The target was a STAS/SEC14 domain-containing protein from Bacteria candidate phyla.

Target sequence: MAGISFFEHKGKKILYEDYSESTPAQLPGLLAEAKKIITSRPKGSVLALVNISKTKYDRAAVAAMKDFVKDNTPYIKASAIIGMEGITEVVFKGVVAFTGRKNLVVFNDEEKAKDYLAALE

Starting minibinder sequence: NKLEKLLKEFEKEFAKLLDKLLNNEINPDEAREELKKIYKKYYKKMKKEMKKSDDKEEAKELMKQFEFLYDVMKDFIKDIKEKKKKQ

This is the structural model for those sequences.
Amino acid sequence: MAGISFFEHKGKKILYEDYSESTPAQLPGLLAEAKKIITSRPKGSVLALVNISKTKYDRAAVAAMKDFVKDNTPYIKASAIIGMEGITEVVFKGVVAFTGRKNLVVFNDEEKAKDYLAALE
Amino acid sequence: NKLEKLLKEFEKEFAKLLDKLLNNEINPDEAREELKKIYKKYYKKMKKEMKKSDDKEEAKELMKQFEFLYDVMKDFIKDIKEKKKKQ
């Protein structure tokens, strides 16, 4: 099920942000839910696994993403991104370029992404 | 589908352009000029293939996606330029 939830991997608490197959209409609500959770945590504390596979966009959804990334950056320790292809790659890279966010790493394997996040000190 | 193939190529060209901008290989003004060249090249190709398409509604939808990508890229480049001015 798509959604925003914490899970534990190798003793580390990781936030799963599942945006896979989301429509443009669904994205702002999911981002708002994720923002609530992320900004409730200590600054620099959140390990995020972000799935953008087959996510669909319109201009409002892209604008929501820009605000979301900007607002969440102080709380994120690191993000691992899976599912980057096609239009999601353009949108994601554009948002990264706009926000200047640097603590993001892309993976094509979910288990490697989880292991990366769990290994950070 | 030739239209889908062209759209995927267009998406890839934009991803490459964003990489160059992220790596400071080009500035926003240079990126804007390159964006225009890429858009013009693929617009001509897309229009030609639309005329050949057996499914005119699909072709219209693919053209809308093409124009959406161009508009979003213009917005990204503009926002990045404005951000650099405030630094």

All structures and binding outcomes described here were computed, and none rests on an affinity measurement.

Trial 1 combined Asp19Asn in binder helix 1 with Phe68Leu, Leu69Phe and Phe76Asp in helix 3. On the target, Asp19 had paired with Lys93, Phe68 had covered Tyr57, Asp58, Arg59 and Ile87, and Leu69 had touched Ile87 and Val90. Phe76 had lain against the target's Val62, Lys66, Val91, Gly94 and Val95. The set was predicted to be tolerated, and the starting design remained the reference, the best design so far. Asn19 lost the salt bridge, Leu68 kept the same partners, and Phe69 met the target's Gly86 and Ile87. Asp76 formed a salt bridge with target Lys66, which may have offset its lost hydrophobic packing.

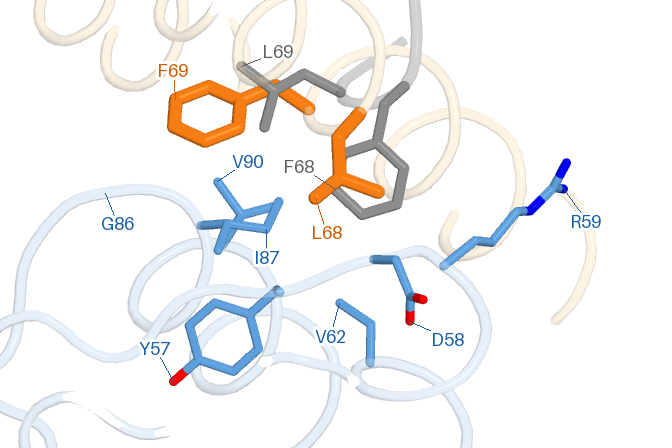
Phe68Leu and Leu69Phe near target Tyr57, Arg59, Ile87 and Val90, with old side chains in gray, new ones in orange and target residues in blue. Only one of the repeated predictions is pictured each time, with dashes for its possible hydrogen bonds; only those that persist from model to model count as bonds in the text.

Trial 2 introduced Lys83Ile in helix 3, where the lysine had hydrogen-bonded to the target backbone at Phe98 and Thr99. Computed binding held level, and the reference stood. Ile83 packed against target Phe98, apparently an even exchange of polar for nonpolar contact.

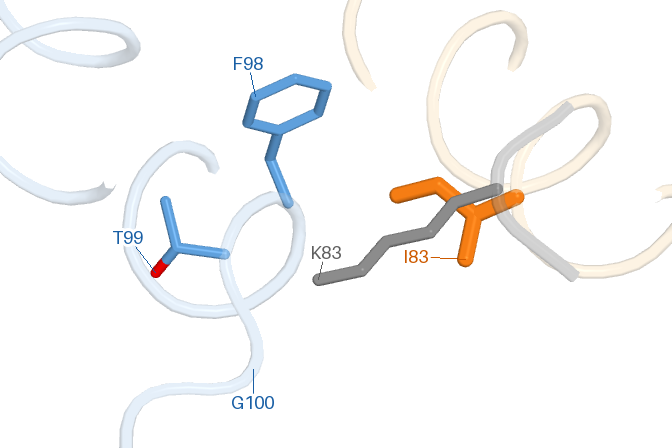
Lys83Ile beside target Phe98, Thr99 and Gly100.

In trial 3, Met50Ala shortened a helix 2 residue that had no persistent contact with the target. The predicted effect was neutral, and the replacement was dropped. Ala50 likewise lay outside the interface.

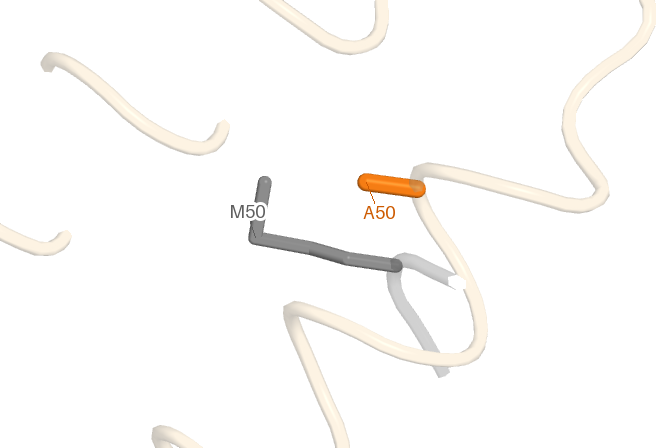
Met50Ala, with no target residue near enough to be drawn.

Trial 4 tested Glu11Ala in helix 1, where the glutamate had rested on target Gly86. The replacement was predicted to improve binding greatly, and this design became the reference. Ala11 kept that contact, while binder Leu7 and Gln65 reached target Ile87 and binder Val72 reached target Val62, although a few other contacts lapsed. A small, uncharged side chain probably fitted better against this loop, which is flanked by the target's acidic Glu85 and Glu89.

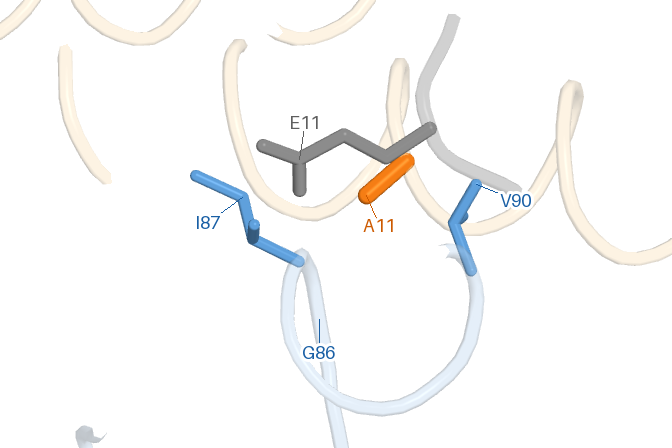
Glu11Ala near target Gly86, Ile87 and Val90.

Trial 5 made Glu61Asp at a helix 3 position that had only grazed target Lys56. Computed binding was essentially unchanged, so Glu61 stayed. Aspartate preserved both the charge and the marginal contact.

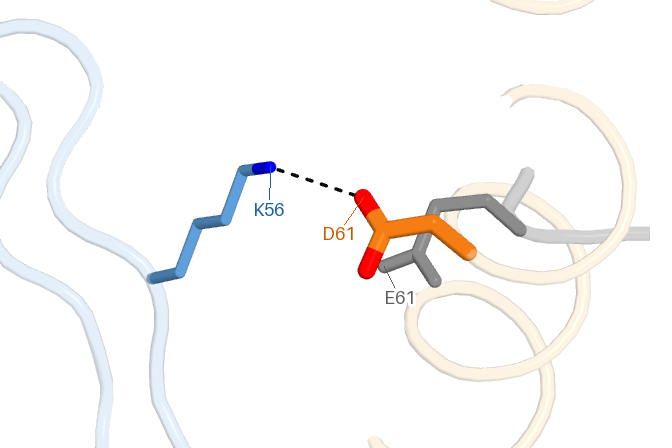
Glu61Asp near target Lys56.

Val72Ile, in trial 6, enlarged a helix 3 residue that had leaned on target Val62. It was predicted to be tolerated but was not adopted. Ile72 touched the same valine, suggesting that the extra carbon was accommodated without finding anything useful.

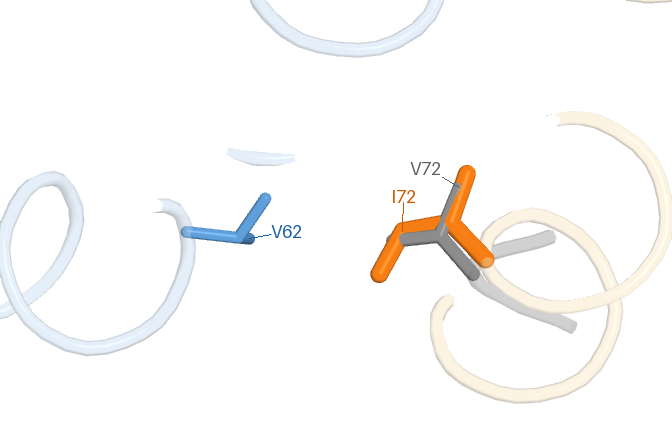
Val72Ile beside target Val62.

In trial 7, Met73His replaced a helix 3 side chain that had packed against target Val90. The change was computed to be unfavorable and was discarded. His73 scarcely reached Val90, and binder Phe14 and Leu18 also lost contact with it, although binder Lys8 gained a salt bridge to target Glu85. A rigid, polar ring probably covered the valine less well than flexible methionine.

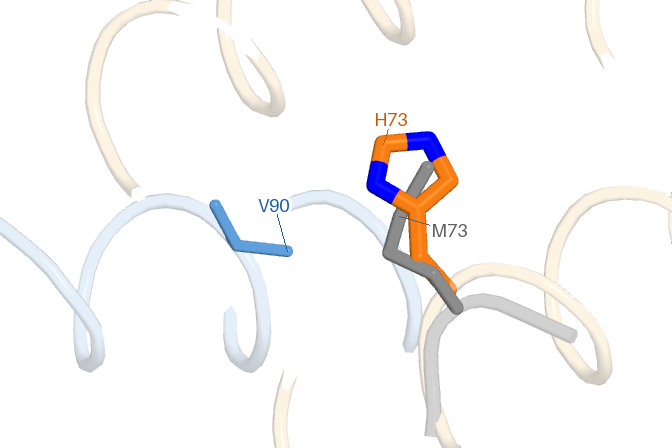
Met73His beside target Val90.

Trial 8 combined Ala15Tyr and Leu22Ile in helix 1 with Phe68Ile and Leu69Phe. On the target, Ala15 had touched Glu89, Leu22 had touched Ala97, Phe68 had spanned Tyr57 to Arg59 and Val91, and Leu69 had met Ile87 and Val90. Computed binding went down sharply, and the reference was retained. Tyr15 hydrogen-bonded to target Glu89 and lay against target Lys93, which lost its contacts with binder Leu18 and Asp19. Among target residues, Ile22 kept Ala97, Ile68 kept only Asp58, and Phe69 exchanged Val90 for Val91. The tyrosine may have displaced the lysine's partners, but no single replacement could be blamed.

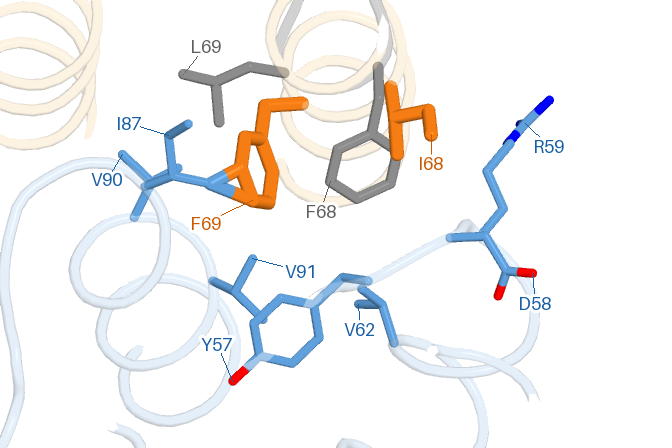
Phe68Ile and Leu69Phe near target Tyr57, Asp58, Arg59, Ile87, Val90 and Val91.

Trial 9 made Ala15Ser alone, where the alanine had rested against target Glu89. The predicted effect was negligible, and Ala15 remained. Ser15 hydrogen-bonded to the target's Glu89 and Lys93, but such bonds may have done little more than replace those made with water.

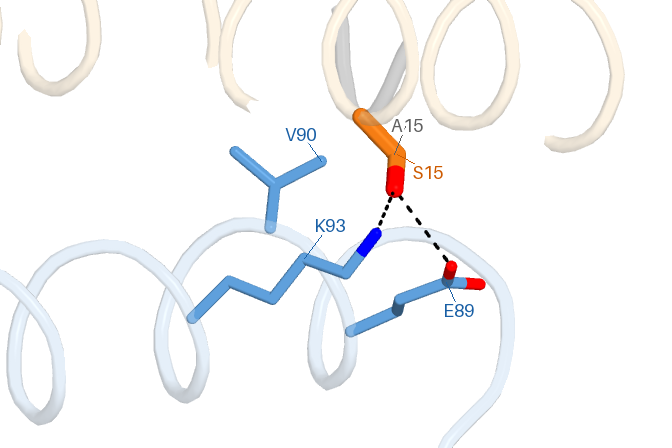
Ala15Ser near target Glu89, Val90 and Lys93.

Trial 10 joined Ala15Gly, Leu18Val, Asp19Glu and Phe76Ile. On the target, Ala15 had contacted Glu89, Leu18 had contacted Val90 and Lys93, Asp19 had paired with Lys93, and Phe76 had occupied its site around Val62 and Val95. The combination was predicted to be severely damaging and was rejected. Glu19 preserved the salt bridge, but Gly15 and Val18 only brushed the target, and Ile76 touched just target Val90 and Gly94. Thinner packing and glycine's tendency to loosen a helix were both plausible causes.

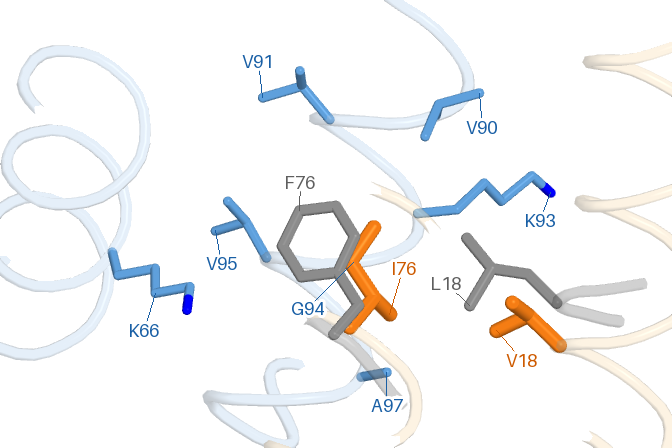
Phe76Ile and Leu18Val near target Val90, Lys93, Gly94, Val95 and Ala97.

Trial 11 comprised Ala11Tyr, Ala15Met, Phe76Ser and Lys83Met. The two alanines had faced target Gly86 and Glu89, respectively, Phe76 had sat among the target's valines, and Lys83 had bonded to the target backbone at Ala97 and Phe98. The predicted effect was strongly negative, and none of the replacements was kept. The binder could not be placed reliably, so no new contacts could be assigned. Crowding at positions 11 and 15 and loss of the ring at 76 may each have contributed.

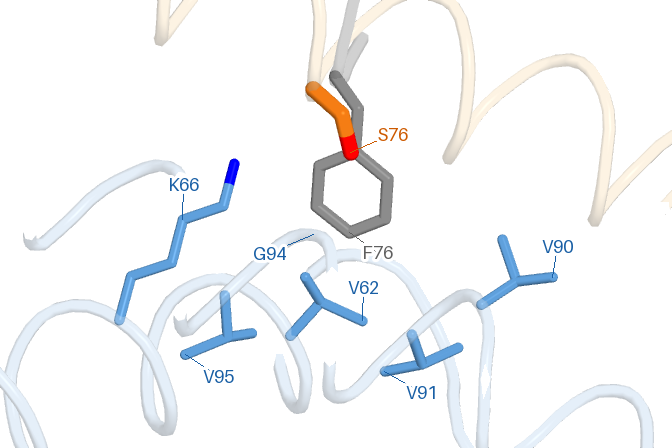
Phe76Ser near target Val62, Lys66, Val91, Gly94 and Val95.

In trial 12, Met73Tyr altered the methionine lying against target Val90. This was predicted to impair binding greatly, and Met73 stayed. Tyr73 still touched the valine, but binder Ala11 shifted from target Gly86 to Val90, and binder Phe14 and Ala15 lost their target contacts. The bulky ring probably pushed helix 1 out of position. As with histidine, a ring seemed a poor substitute for methionine.

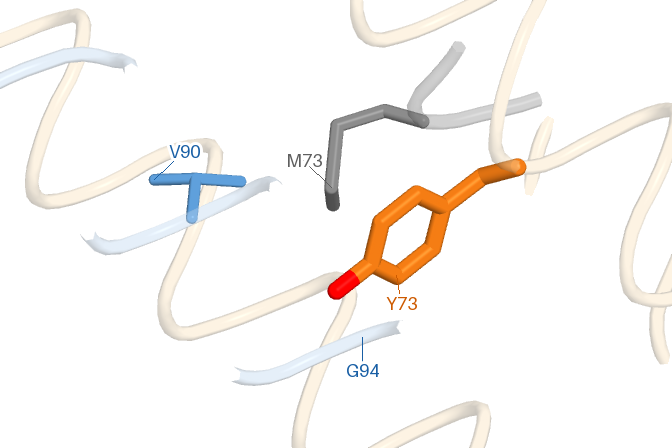
Met73Tyr near target Val90 and Gly94.

Trial 13 brought together Ala15Ser, Pro28Ala, Phe68Asn and Lys83Ile. Pro28, in helix 2, had made no lasting target contact. On the target, Ala15 had touched Glu89, Phe68 had covered Tyr57 to Arg59 and Val91, and Lys83 had bonded to the backbone of Ala97 and Phe98. The set was predicted to be advantageous, and all four replacements entered the reference. Ser15 hydrogen-bonded to target Lys93, Asn68 lay against target Asp58, Ile83 met target Phe98, and Ala28 stayed clear of the interface. Asparagine may have suited the polar loop, but its contribution was not isolated. Ala15Ser and Lys83Ile had each been neutral alone, pointing to the other two replacements or to a joint effect.

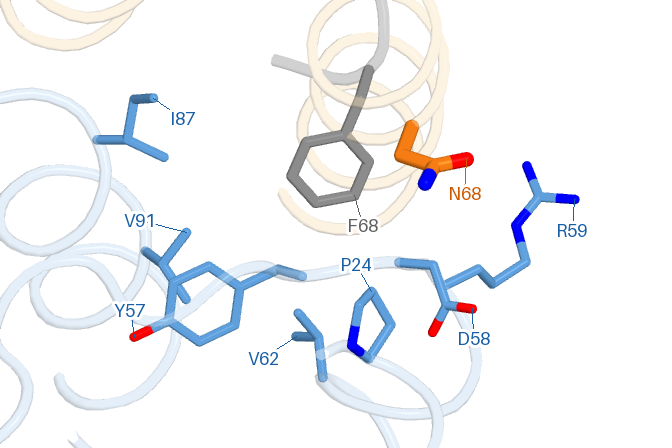
Phe68Asn near target Tyr57, Asp58, Arg59, Ile87 and Val91.

Trial 14 tested Phe14Tyr in helix 1, where the phenylalanine had packed against target Val90. Computed binding went up, and the design became the reference. Tyr14 made only slight contact with the valine, and binder Ala11 moved from target Val90 back to Gly86 while keeping Ile87. These small shifts did not explain the gain.

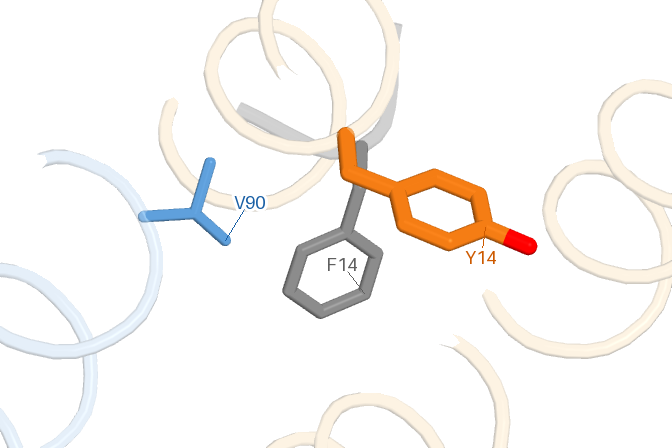
Phe14Tyr beside target Val90.

In trial 15, Tyr14Leu replaced the tyrosine that had grazed target Val90. It was predicted to be tolerated, without displacing the reference. Leu14 packed against the valine, and binder Ser15 and Val72 gained contacts with target Glu89 and Arg59, respectively. The position therefore seemed to require neither a ring nor a hydroxyl.

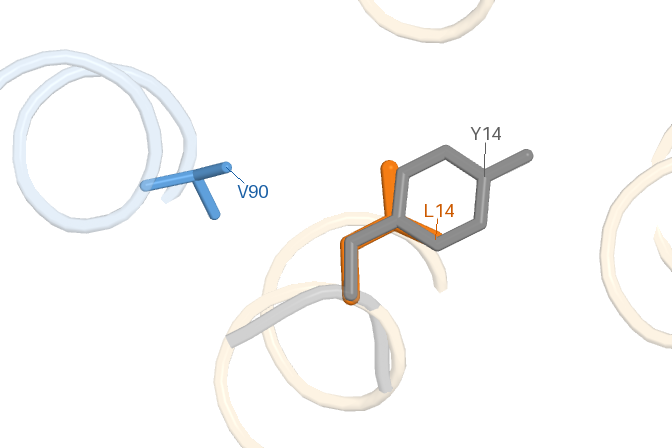
Tyr14Leu beside target Val90.

Trial 16 introduced Phe76Trp, where the phenylalanine had contacted target Val62, Lys66, Val91, Gly94 and Val95. The replacement was computed to be highly unfavorable and was not kept. Trp76 gained the target's Val90 and Phe98 but lost Lys66 and Val95, and binder Ala11 left target Gly86. The larger ring probably could not settle into the same site and shifted the binder.

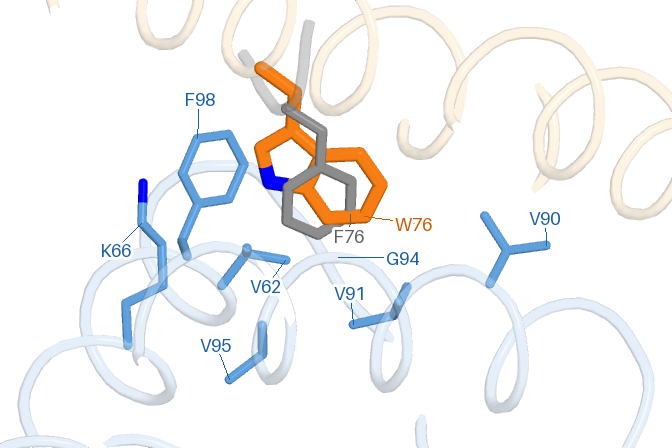
Phe76Trp among target Val62, Lys66, Val90, Val91, Gly94, Val95 and Phe98.

The best design overall came from trial 14 and carried Glu11Ala, Phe14Tyr, Ala15Ser, Pro28Ala, Phe68Asn and Lys83Ile. It was predicted to bind far better than the starting design, with a confidently modelled interface.

Final sequence: NKLEKLLKEFAKEYSKLLDKLLNNEINADEAREELKKIYKKYYKKMKKEMKKSDDKEEAKELMKQFENLYDVMKDFIKDIKEIKKKQ

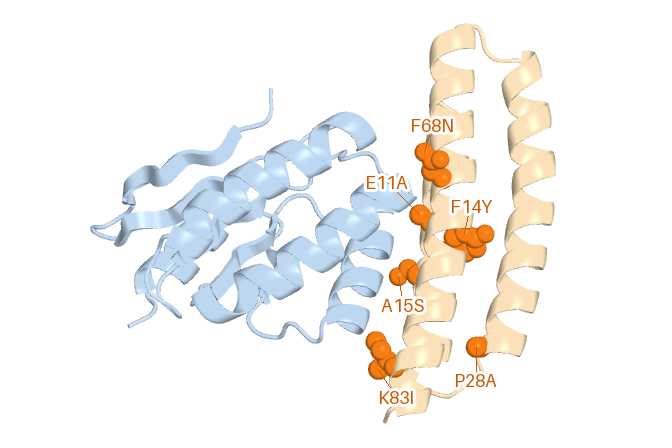
The final complex, with the target in pale blue, the binder in pale orange and side chains that differ from the start as orange spheres.

Overall, the predictions favored a binder whose helices 1 and 3 laid closely fitting nonpolar side chains on the target. Alanine at position 11, against target Gly86 and Ile87, gave the largest isolated gain. Leu69 and Met73 covered target Val90, and Phe76 occupied the site formed by target Val62, Val91, Gly94 and Val95, with Leu22 and Ile83 meeting target Ala97 and Phe98 nearby. Around this core, binder Asp19, Glu61, Asp75 and Asp79 paired with target Lys93, Lys56, Arg59 and Lys66, respectively, and binder Lys8 paired with target Glu85, although the value of these pairs was not established individually. Position 14 favored tyrosine or leucine, position 15 accepted alanine or serine, and position 68 did not need an aromatic ring.

The predictions argued against glutamate at 11, histidine or tyrosine at 73, and tryptophan at 76. Bulky residues at 11 or 15 and isoleucine or serine at 76 appeared only in unfavorable combinations, so the evidence against them was weaker. Aspartate at 76 was tolerated in one combination, where it paired with target Lys66.